# Mutating an antibody Fv against a DUF3244 protein

The target is a DUF3244 domain-containing protein from Chitinophagaceae.

Target sequence: MIPQAMLKITEKVKDDILEIVFSDKQLVTKSYSILCEKGSEIMKGKIAGFTQRTCLYIGELKKGKYQFQMDEHTTTTFEII

Starting Fv, with its heavy chain (HC) and light chain (LC) each numbered sequentially: VH: QVQLVQSGAEVKKPGSSVKVSCKASGGKFRYFTISWVRQAPGQGLEWMGWINIYFDKTNYAQKFQGRVIITADESSNTAYMELNSLKSEDTAVYYCAKHIQTKVFDEDGGHMTGMDIWGQGTMVTVSS VL: DIVLTQTPLSLPVSLGDQASISCRSSQSVLADDGDTYLHWYLQKPGQSPKLLIYKASNRASGVPDRFSGSGSGTDFTLKISRVEAEDLGVYFCSQGVKDGRITFGAGTKLELK

In silico complex, binder last:
Amino acid sequence: MIPQAMLKITEKVKDDILEIVFSDKQLVTKSYSILCEKGSEIMKGKIAGFTQRTCLYIGELKKGKYQFQMDEHTTTTFEII
Amino acid sequence: QVQLVQSGAEVKKPGSSVKVSCKASGGKFRYFTISWVRQAPGQGLEWMGWINIYFDKTNYAQKFQGRVIITADESSNTAYMELNSLKSEDTAVYYCAKHIQTKVFDEDGGHMTGMDIWGQGTMVTVSS
Amino acid sequence: DIVLTQTPLSLPVSLGDQASISCRSSQSVLADDGDTYLHWYLQKPGQSPKLLIYKASNRASGVPDRFSGSGSGTDFTLKISRVEAEDLGVYFCSQGVKDGRITFGAGTKLELK
């Protein structure tokens, strides 16, 4: 059985916005982290429950590659270009 | 640095409509959430609705559902509020206001932050 | 709808006094994200409202530190430690805790004795 992704994010960000779309509406508020390429946490926060599409304002982050992490085991990469 | 400038005062007859504009300068308009709030002479503040411009999503107070239409035009950085079937009780100053930008915002519009930038207000007088 | 009840409706003061304004909500305004969605505005005569305090206790940009907000759950207070002439006007509390819905209190007029 192949695991199915629980979320999709914008893979290449040109705007100030990282869009996150969940497969199903979240039932509870969850924490997120954004890690730089070296693995250091540079941004963190919460995403409210009962939402399917959420946007993060990331306009102060520099161009480069990042990891979006939600819970200990959900990690997705994106690039600010 | 964000400013909201509204259209001028209007005098209307009962049964007509009014459309008030709210032009933004500064900031990034497409990420704004803009509320409309009115105030009858000598009265308090009454929230009418908002528009989230990025999602093109509106939320209307129940009292105004069916009579109010809130729209935005990204090309002109302008939000609009149209109120139909005007009555004398609709005589008020109408304000547009921008909500504080948050790091996280979602399509469903769950929790509303404070309104940190307000337009100057537009007097709408409805008289027979 | 969440009803906000402000007391007093009128608050006569002398300049230099401490002032305290209450806002009570009919339901909790604590959201599931841990934030409290209760805000305070001042409207001076002939002017648009101005945000003073957001999320119960955070001062908006440019607001003097003589203004402070406190409270939790359903009971909230705005305090002015030393009233100045520019503080006169009508104070409104507002909430936005759920469903994108916003309501205002009826206002408290801060005026000279």
């Amino acid at each position: 059985m192949i695991p199915q992704a629980m979320l999709k994010i914008t893979e290449k960000v040109k705007d100030d916005i990282l869009e996150i779309v969940f497969s199903d509406k979240q039932l509870v508020t969850k924490s997120y982290s954004i890690l730089c390429e070296k693995g250091s946490e540079i941004m963190k926060g919460k995403i409210a429950g009962f939402t399917q599409r959420t946007c993060l304002y990331i306009g102060e982050l520099k161009k480069g590659k990042y990891q979006f992490q939600m819970d200990e085991h959900t990690t997705t990469t994106f690039e600010i270009i | 640095q964000v400013q909201l400038v509204q259209s001028g005062a209007e005098v209307k007859k009962p049964g007509s409509s009014v459309k008030v504009s709210c032009k933004a300068s500064g900031g990034k308009f497409r990420y704004f959430t803009i509320s409309w709030v009115r105030q009858a002479p000598g009265q308090g503040l009454e929230w009418m609705g908002w528009i989230n411009i990025y999602f093109d999503k509106t939320n209307y107070a129940q009292k105004f559902q069916g009579r109010v239409i809130i729209t935005a035009d990204e090309s002109s950085n302008t939000a609009y509020m149209e109120l139909n079937s005007l009555k004398s009780e609709d005589t008020a100053v109408y304000y547009c206001a921008k909500h504080i930008q948050t790091k996280v915002f979602d399509e469903d519009g769950g929790h509303m932050t404070g309104m940190d930038i307000w337009g100057q207000g537009t007097m709408v007088t409805v008289s027979s | 709808d969440i009803v906000l009840t402000q007391t007093p409706l009128s608050l006569p003061v002398s300049l230099g006094d401490q002032a305290s304004i209450s806002c009570r909500s009919s339901q909790s305004v604590l959201a599931d994200d841990g934030d409290t969605y209760l805000h305070w505005y001042l409207q001076k005569p002939g002017q648009s409202p101005k945000l003073l305090i957001y999320k119960a206790s955070n001062r908006a940009s440019g607001v003097p530190d003589r203004f402070s907000g406190s409270g939790s759950g359903t009971d909230f207070t705005l305090k002015i430690s030393r009233v100045e002439a520019e503080d006169l006007g009508v104070y409104f509390c507002s909430q936005g805790v759920k469903d994108g819905r916003i309501t205002f209190g009826a206002g408290t007029k801060l005026e000279l004795k």

All structures and binding outcomes here are computed predictions, not experimental measurements.

## The loops around target T51 and F50

May I ask whether HC D106G loosens the binder's hold on the target? No, the predicted hold is about the same. In CDR-H3, the aspartate rests against target T51 and T54, while glycine only grazes them and R53. That packing seems to contribute little, and we keep the starting design.

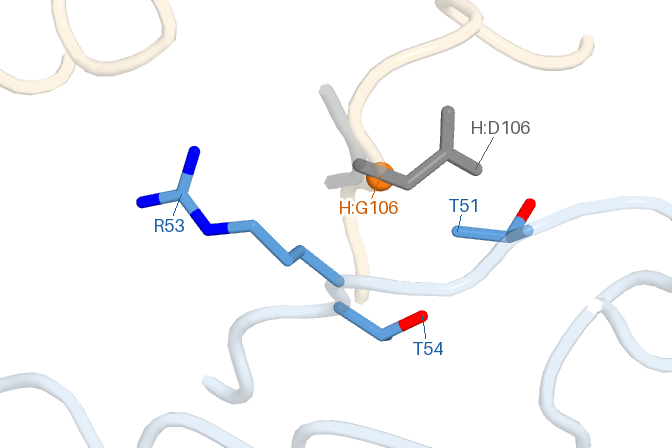
HC D106G beside target T51, R53 and T54, with the old side chain gray, the new one orange and target residues blue. These views use one predicted model apiece and draw its polar contacts as dashes; some don't hold up in repeat predictions, and the text doesn't count them.

If we make LC D32Q, do we lose affinity? No, predicted affinity is kept. This CDR-L1 aspartate skims target T29 and G49, and the longer glutamine reaches F50. The new contact brings no clear benefit, so aspartate stays.

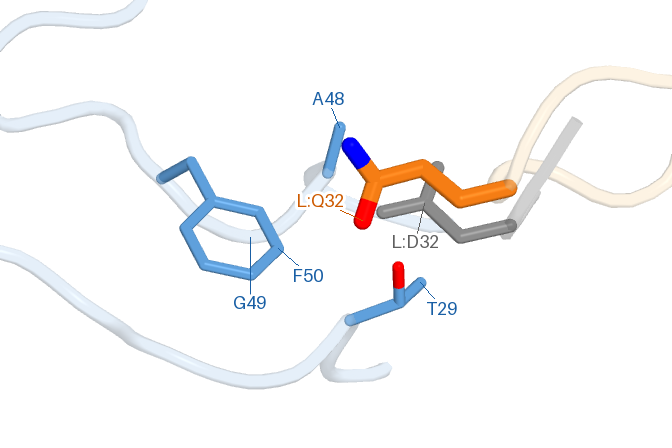
LC D32Q near target T29, G49 and F50.

## The heavy-chain loops along the target's strands

Does pairing HC K28Y with HC F55E cost us any binding? Yes, binding is predicted to fall, and both are discarded. Originally, K28 in CDR-H1 forms a salt bridge with target D16, and F55 in CDR-H2 lies against target R53 and C55. The candidate cannot be placed reliably on the target, and either mutation could be responsible.

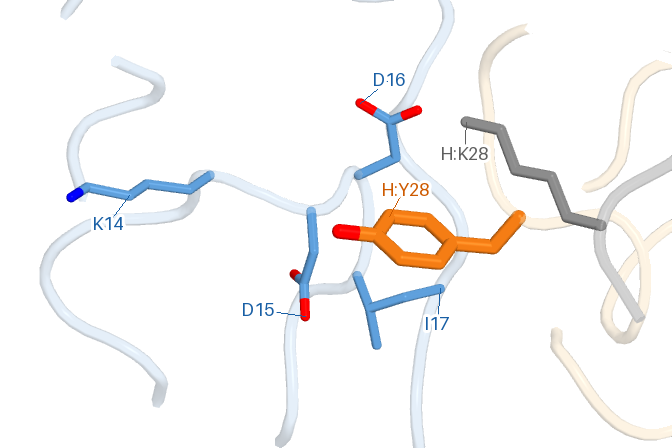
HC K28Y near target D15, D16 and I17.

What should we expect from HC K103N, relative to the best design so far? Binding is likely comparable, so lysine stays. Both residues at this CDR-H3 position touch target M43 and form a backbone-to-backbone hydrogen bond with target Y57, which needs no particular side chain.

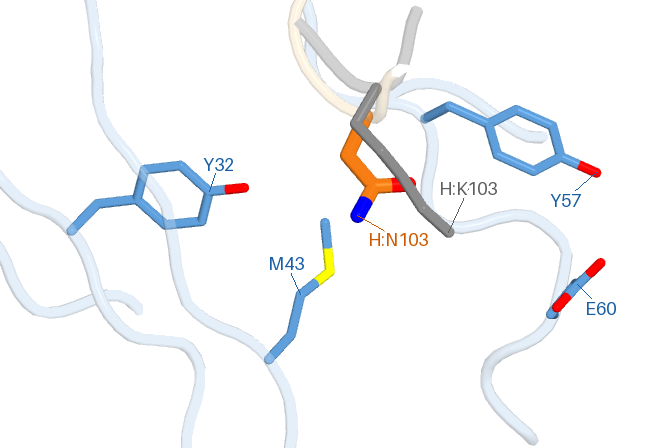
HC K103N near target M43, Y57 and E60.

## CDR-L1 and CDR-H3

Does the LC D32T variant lose affinity? No, modelled affinity is preserved. Threonine keeps only a faint contact with target T29, where aspartate also brushes G49. Neither is closely engaged, and the mutation is not carried forward.

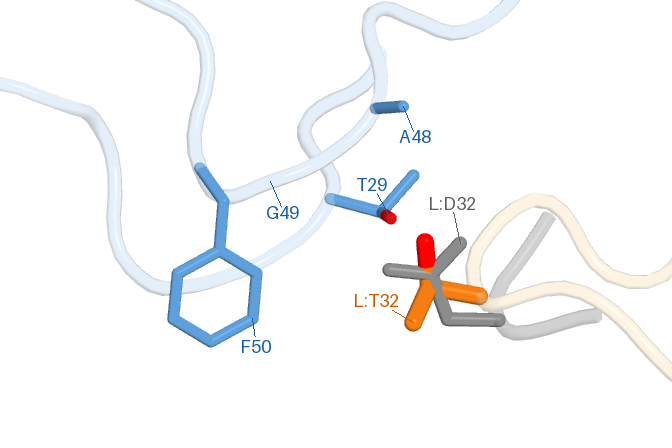
LC D32T near target T29, G49 and F50.

Consider HC K103I. Does it raise, lower or preserve binding? It preserves it, by prediction. Isoleucine loses the contact with target M43 but retains the backbone bond to Y57. As with asparagine, the backbone appears to matter more than the side chain, and we keep lysine.

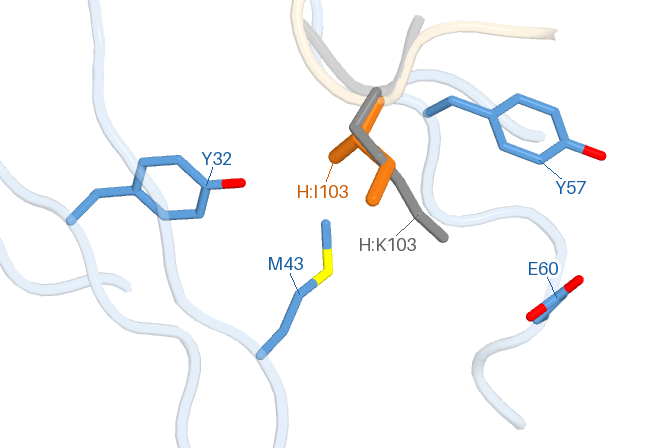
HC K103I near target M43, Y57 and E60.

Might HC E107Y reduce how well the binder holds on? No, the predicted hold becomes firmer, making this the best design so far. The CDR-H3 glutamate forms a salt bridge with target R53. Tyrosine instead packs against R53, and their backbones hydrogen-bond. An aromatic ring suits arginine's long chain and flat charged tip, so this packing and backbone pairing plausibly outweigh the lost salt bridge.

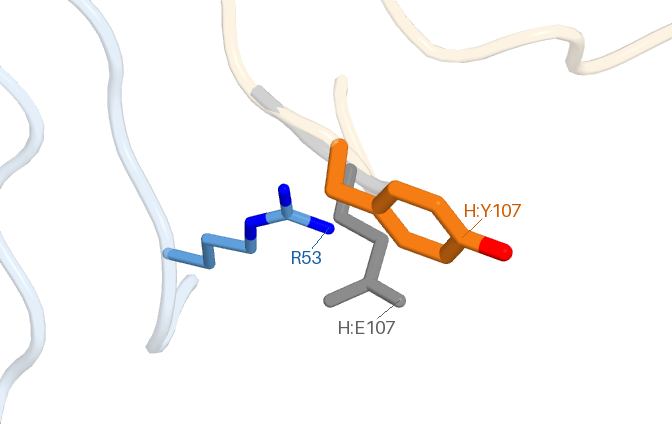
HC E107Y beside target R53.

## Around target C55 and I17

If we now make HC F55T, do we lose affinity? Yes, predicted affinity falls, so phenylalanine stays. Its ring covers target R53 and C55, which a small polar side chain probably cannot do. This remains an inference, since the candidate yields no trustworthy bound structure.

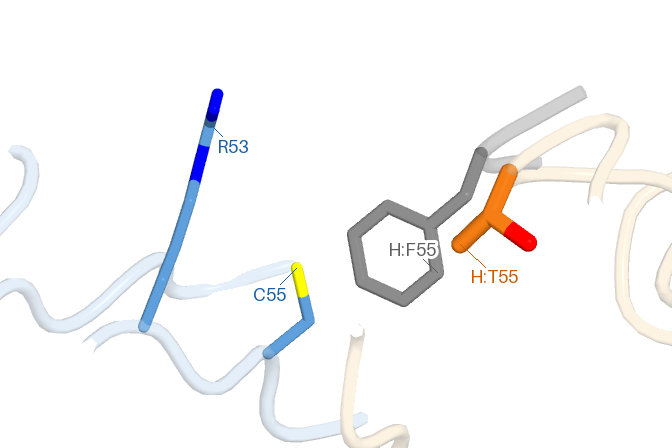
HC F55T near target R53 and C55.

Do HC Y31L and HC G110N together cost us anything? No, they gain predicted binding, and both are carried forward. In CDR-H1, leucine keeps tyrosine's nonpolar contacts with target I17 and Y57 but gives up packing and a hydrogen bond with D16. In CDR-H3, asparagine just reaches target F50, where glycine has no steady contact. HC D106 also loses a hydrogen bond to target T54. These contacts do not explain the gain, and neither mutation can be credited alone.

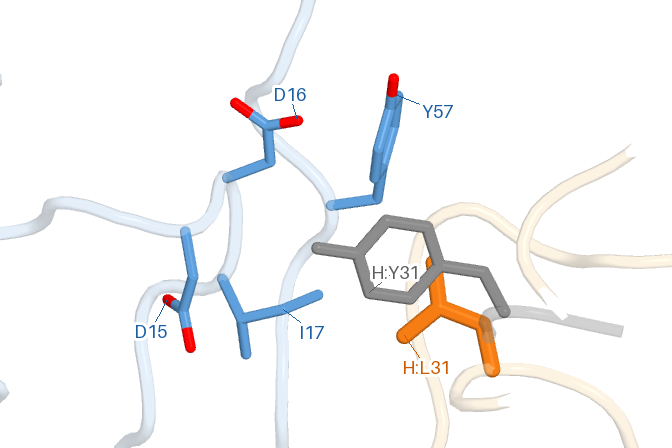
HC Y31L near target D16, I17 and Y57.

## CDR-H3 and its light-chain neighbours

How should HC D106Q with LC D32S compare with the best design so far? Expected binding is comparable, and neither is adopted. Glutamine still meets target T51 and T54, adding hydrogen bonds to T54 and the A48 backbone. Serine's backbone bonds to target T29, while HC K28 loses contact with target Y57. New hydrogen bonds may merely replace bonds to water.

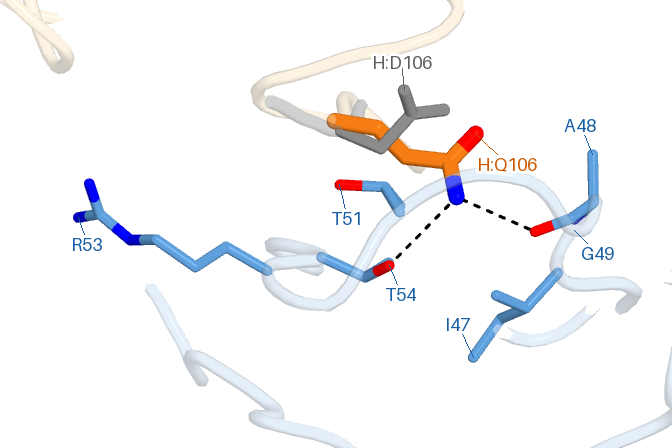
HC D106Q near target A48, T51 and T54.

Does the HC F105W variant lose affinity? No, computed affinity is preserved. Tryptophan keeps this CDR-H3 position's packing with target I17 and C55 and its backbone bond to C55. It also reaches target Y57, but HC K28 loses its contact there. The larger ring offers no evident advantage, so phenylalanine remains.

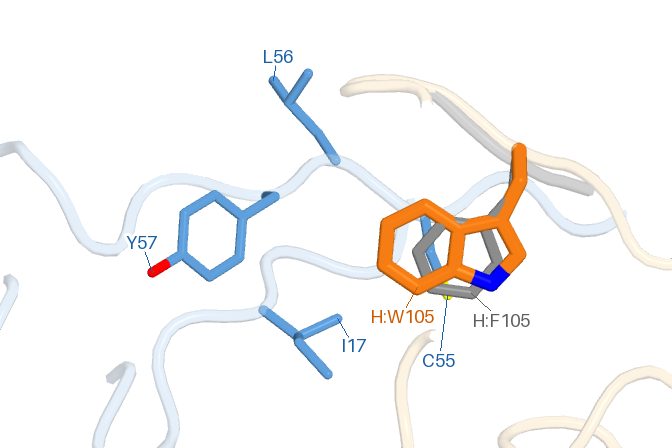
HC F105W near target I17, C55 and Y57.

Consider HC F105L with HC D106T. Do they raise, lower or preserve binding? They are predicted to preserve it, and we adopt neither. Leucine leaves target I17 and threonine leaves target T54, which HC F55 now touches. The packing and backbone bond between position 105 and target C55 survive, perhaps explaining the tolerance.

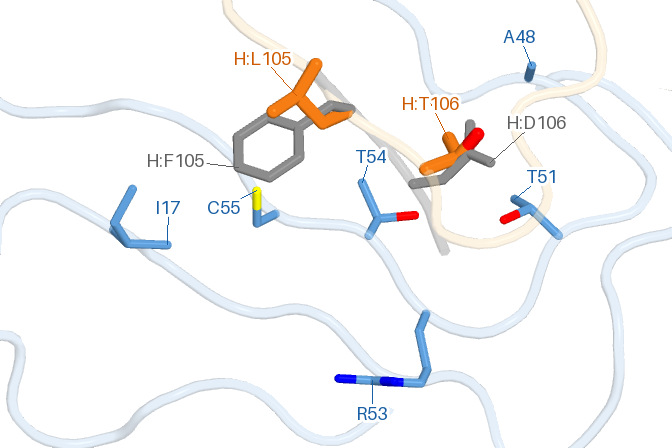
HC F105L and HC D106T near target I17, T51, T54 and C55.

May I ask whether HC H111W weakens the hold? No, the predicted hold becomes far firmer, and we carry it forward. Histidine at this CDR-H3 position scarcely reaches target A48, whereas tryptophan spreads across T29, K46, I47 and A48. Its broad ring probably covers surface that histidine leaves unused.

Other contacts shift too: HC Y54, HC N110 and LC D32 settle against target E19, A48 and T29 respectively, while HC K28 leaves target Y57 and HC V104 leaves target Y32.

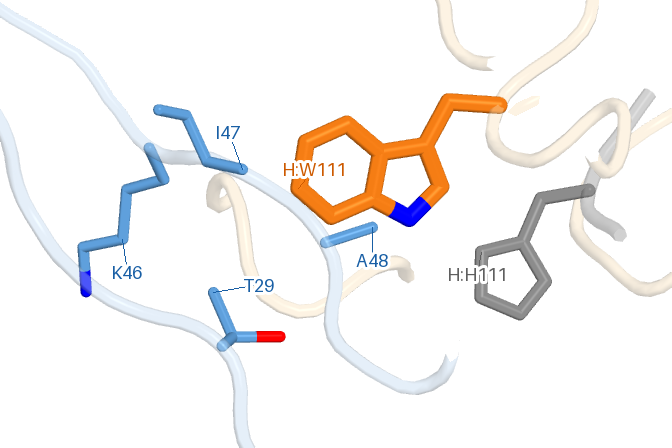
HC H111W near target T29, K46, I47 and A48.

If we make LC D33S, does affinity fall? No, expected affinity is kept. The CDR-L1 aspartate leans on target K46, which serine only brushes. Neither the close contact nor the negative charge seems essential, but without a gain we keep aspartate.

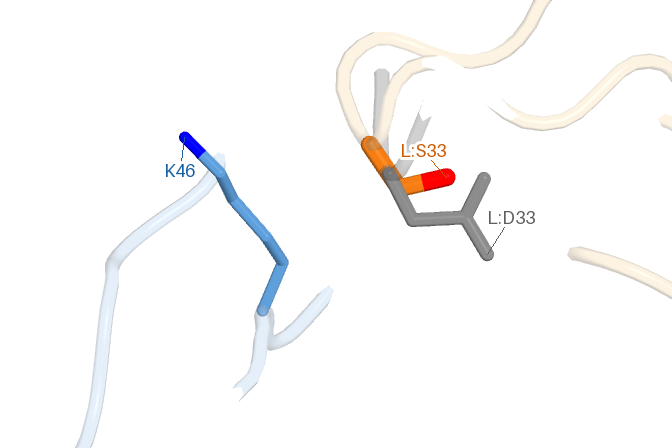
LC D33S beside target K46.

## CDR-H2 opposite target R53 and C55

Does HC F55L cost us any binding? Yes, the predicted loss is large, and we discard it. Unlike phenylalanine, leucine misses target R53 and hardly meets C55. Packing also disappears between HC Y54 and target E19, HC N110 and target A48, and HC W111 and target T29. Being hydrophobic is apparently not enough here.

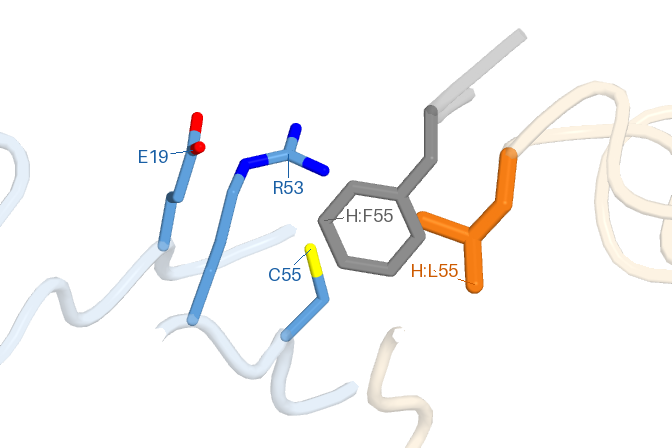
HC F55L near target E19, R53 and C55.

What do we expect from HC F55V against the best design so far? Binding is likely much impaired, so valine is rejected. It too loses target R53 and only grazes C55, and HC Y54 separates from target E19. HC R30 trades its salt bridge with target D15 for a hydrogen bond to that residue's backbone. A new salt bridge between HC K103 and target E60 seemingly cannot compensate.

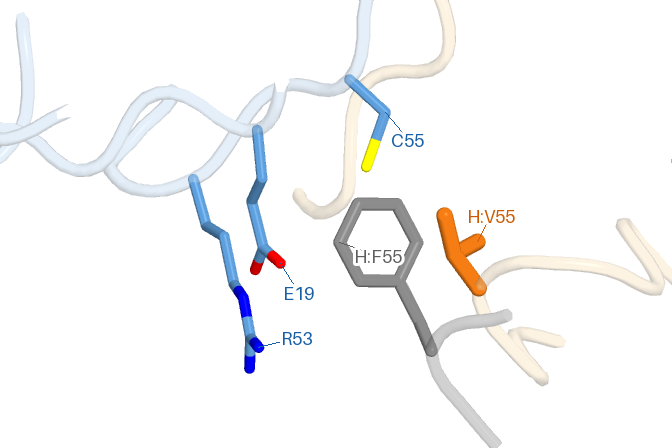
HC F55V near target E19, R53 and C55.

Does the variant with HC F55I and LC D33R lose affinity? Yes, predicted affinity drops sharply, and neither is kept. Isoleucine retains only a glancing contact with target C55, while arginine skims target A48 and the like-charged K46. Elsewhere, CDR-H3 gains hydrogen bonds to target R53 and T54 but loses contact with M43 and T51. The single mutations at HC 55 point to the missing ring, although arginine may contribute.

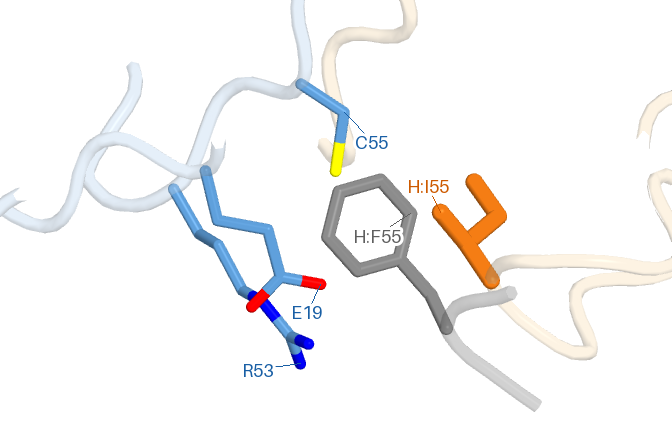
HC F55I near target E19, R53 and C55.

## Polar contacts at target T54 and T29

Consider HC D106S with LC D32A. Do they raise, lower or preserve binding? They lower it, by prediction, and both are dropped. Serine keeps the packing with target T51 and T54 and adds a hydrogen bond to T54. Alanine bonds to target T29 through its backbone, shifting its packing from T29 to F50.

Nearby, HC N110 leaves target A48, HC W111 leaves target T29, and HC D108 moves its hydrogen bond from target T51 to the Q52 backbone. These shifts may underlie the loss, which cannot be assigned to either mutation.

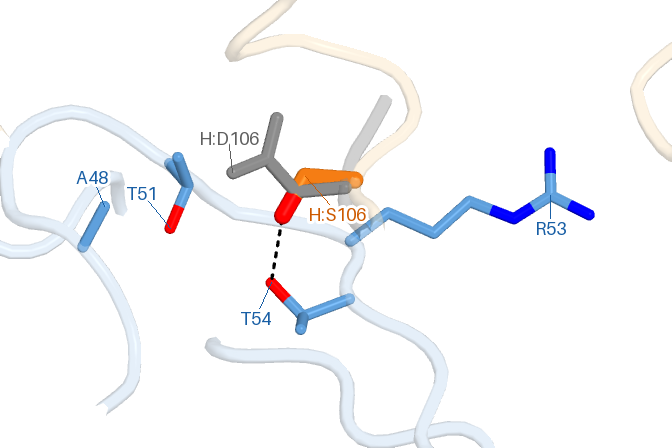
HC D106S near target A48, T51, R53 and T54.

## The whole interface

The best design overall carries HC Y31L, E107Y, G110N and H111W, and is predicted to bind far better than the start, with a confidently modelled interface.

Its sequence is: VH: QVQLVQSGAEVKKPGSSVKVSCKASGGKFRLFTISWVRQAPGQGLEWMGWINIYFDKTNYAQKFQGRVIITADESSNTAYMELNSLKSEDTAVYYCAKHIQTKVFDYDGNWMTGMDIWGQGTMVTVSS VL: DIVLTQTPLSLPVSLGDQASISCRSSQSVLADDGDTYLHWYLQKPGQSPKLLIYKASNRASGVPDRFSGSGSGTDFTLKISRVEAEDLGVYFCSQGVKDGRITFGAGTKLELK

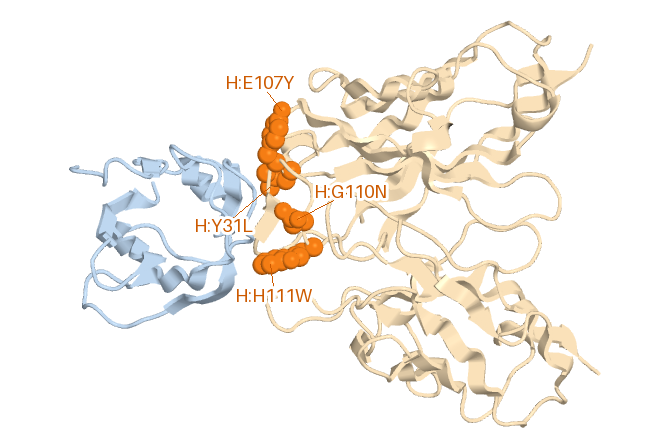
The final complex, with the target pale blue, the binder pale orange and the mutated side chains as orange spheres.

What does this target want from a binder? The predictions favor aromatic side chains at three HC positions: phenylalanine at 55 against target R53 and C55, tyrosine at 107 against target R53, and tryptophan at 111 across target T29 and K46 to A48. They also favor a CDR-H3 that follows the target's strand, with the backbones of HC 103, 105 and 107 bonded to target Y57, C55 and R53.

HC 103 accepts varied side chains, and HC 105 accepts the hydrophobic ones tried. HC L31, against target I17 and Y57, and HC N110 are supported only as a pair. Mutations at HC 106, LC 32 and LC 33 bring no predicted gain, even with added hydrogen bonds. The predictions argue against combining HC D106S with LC D32A and, above all, against replacing the ring of HC F55 with an aliphatic or small polar side chain.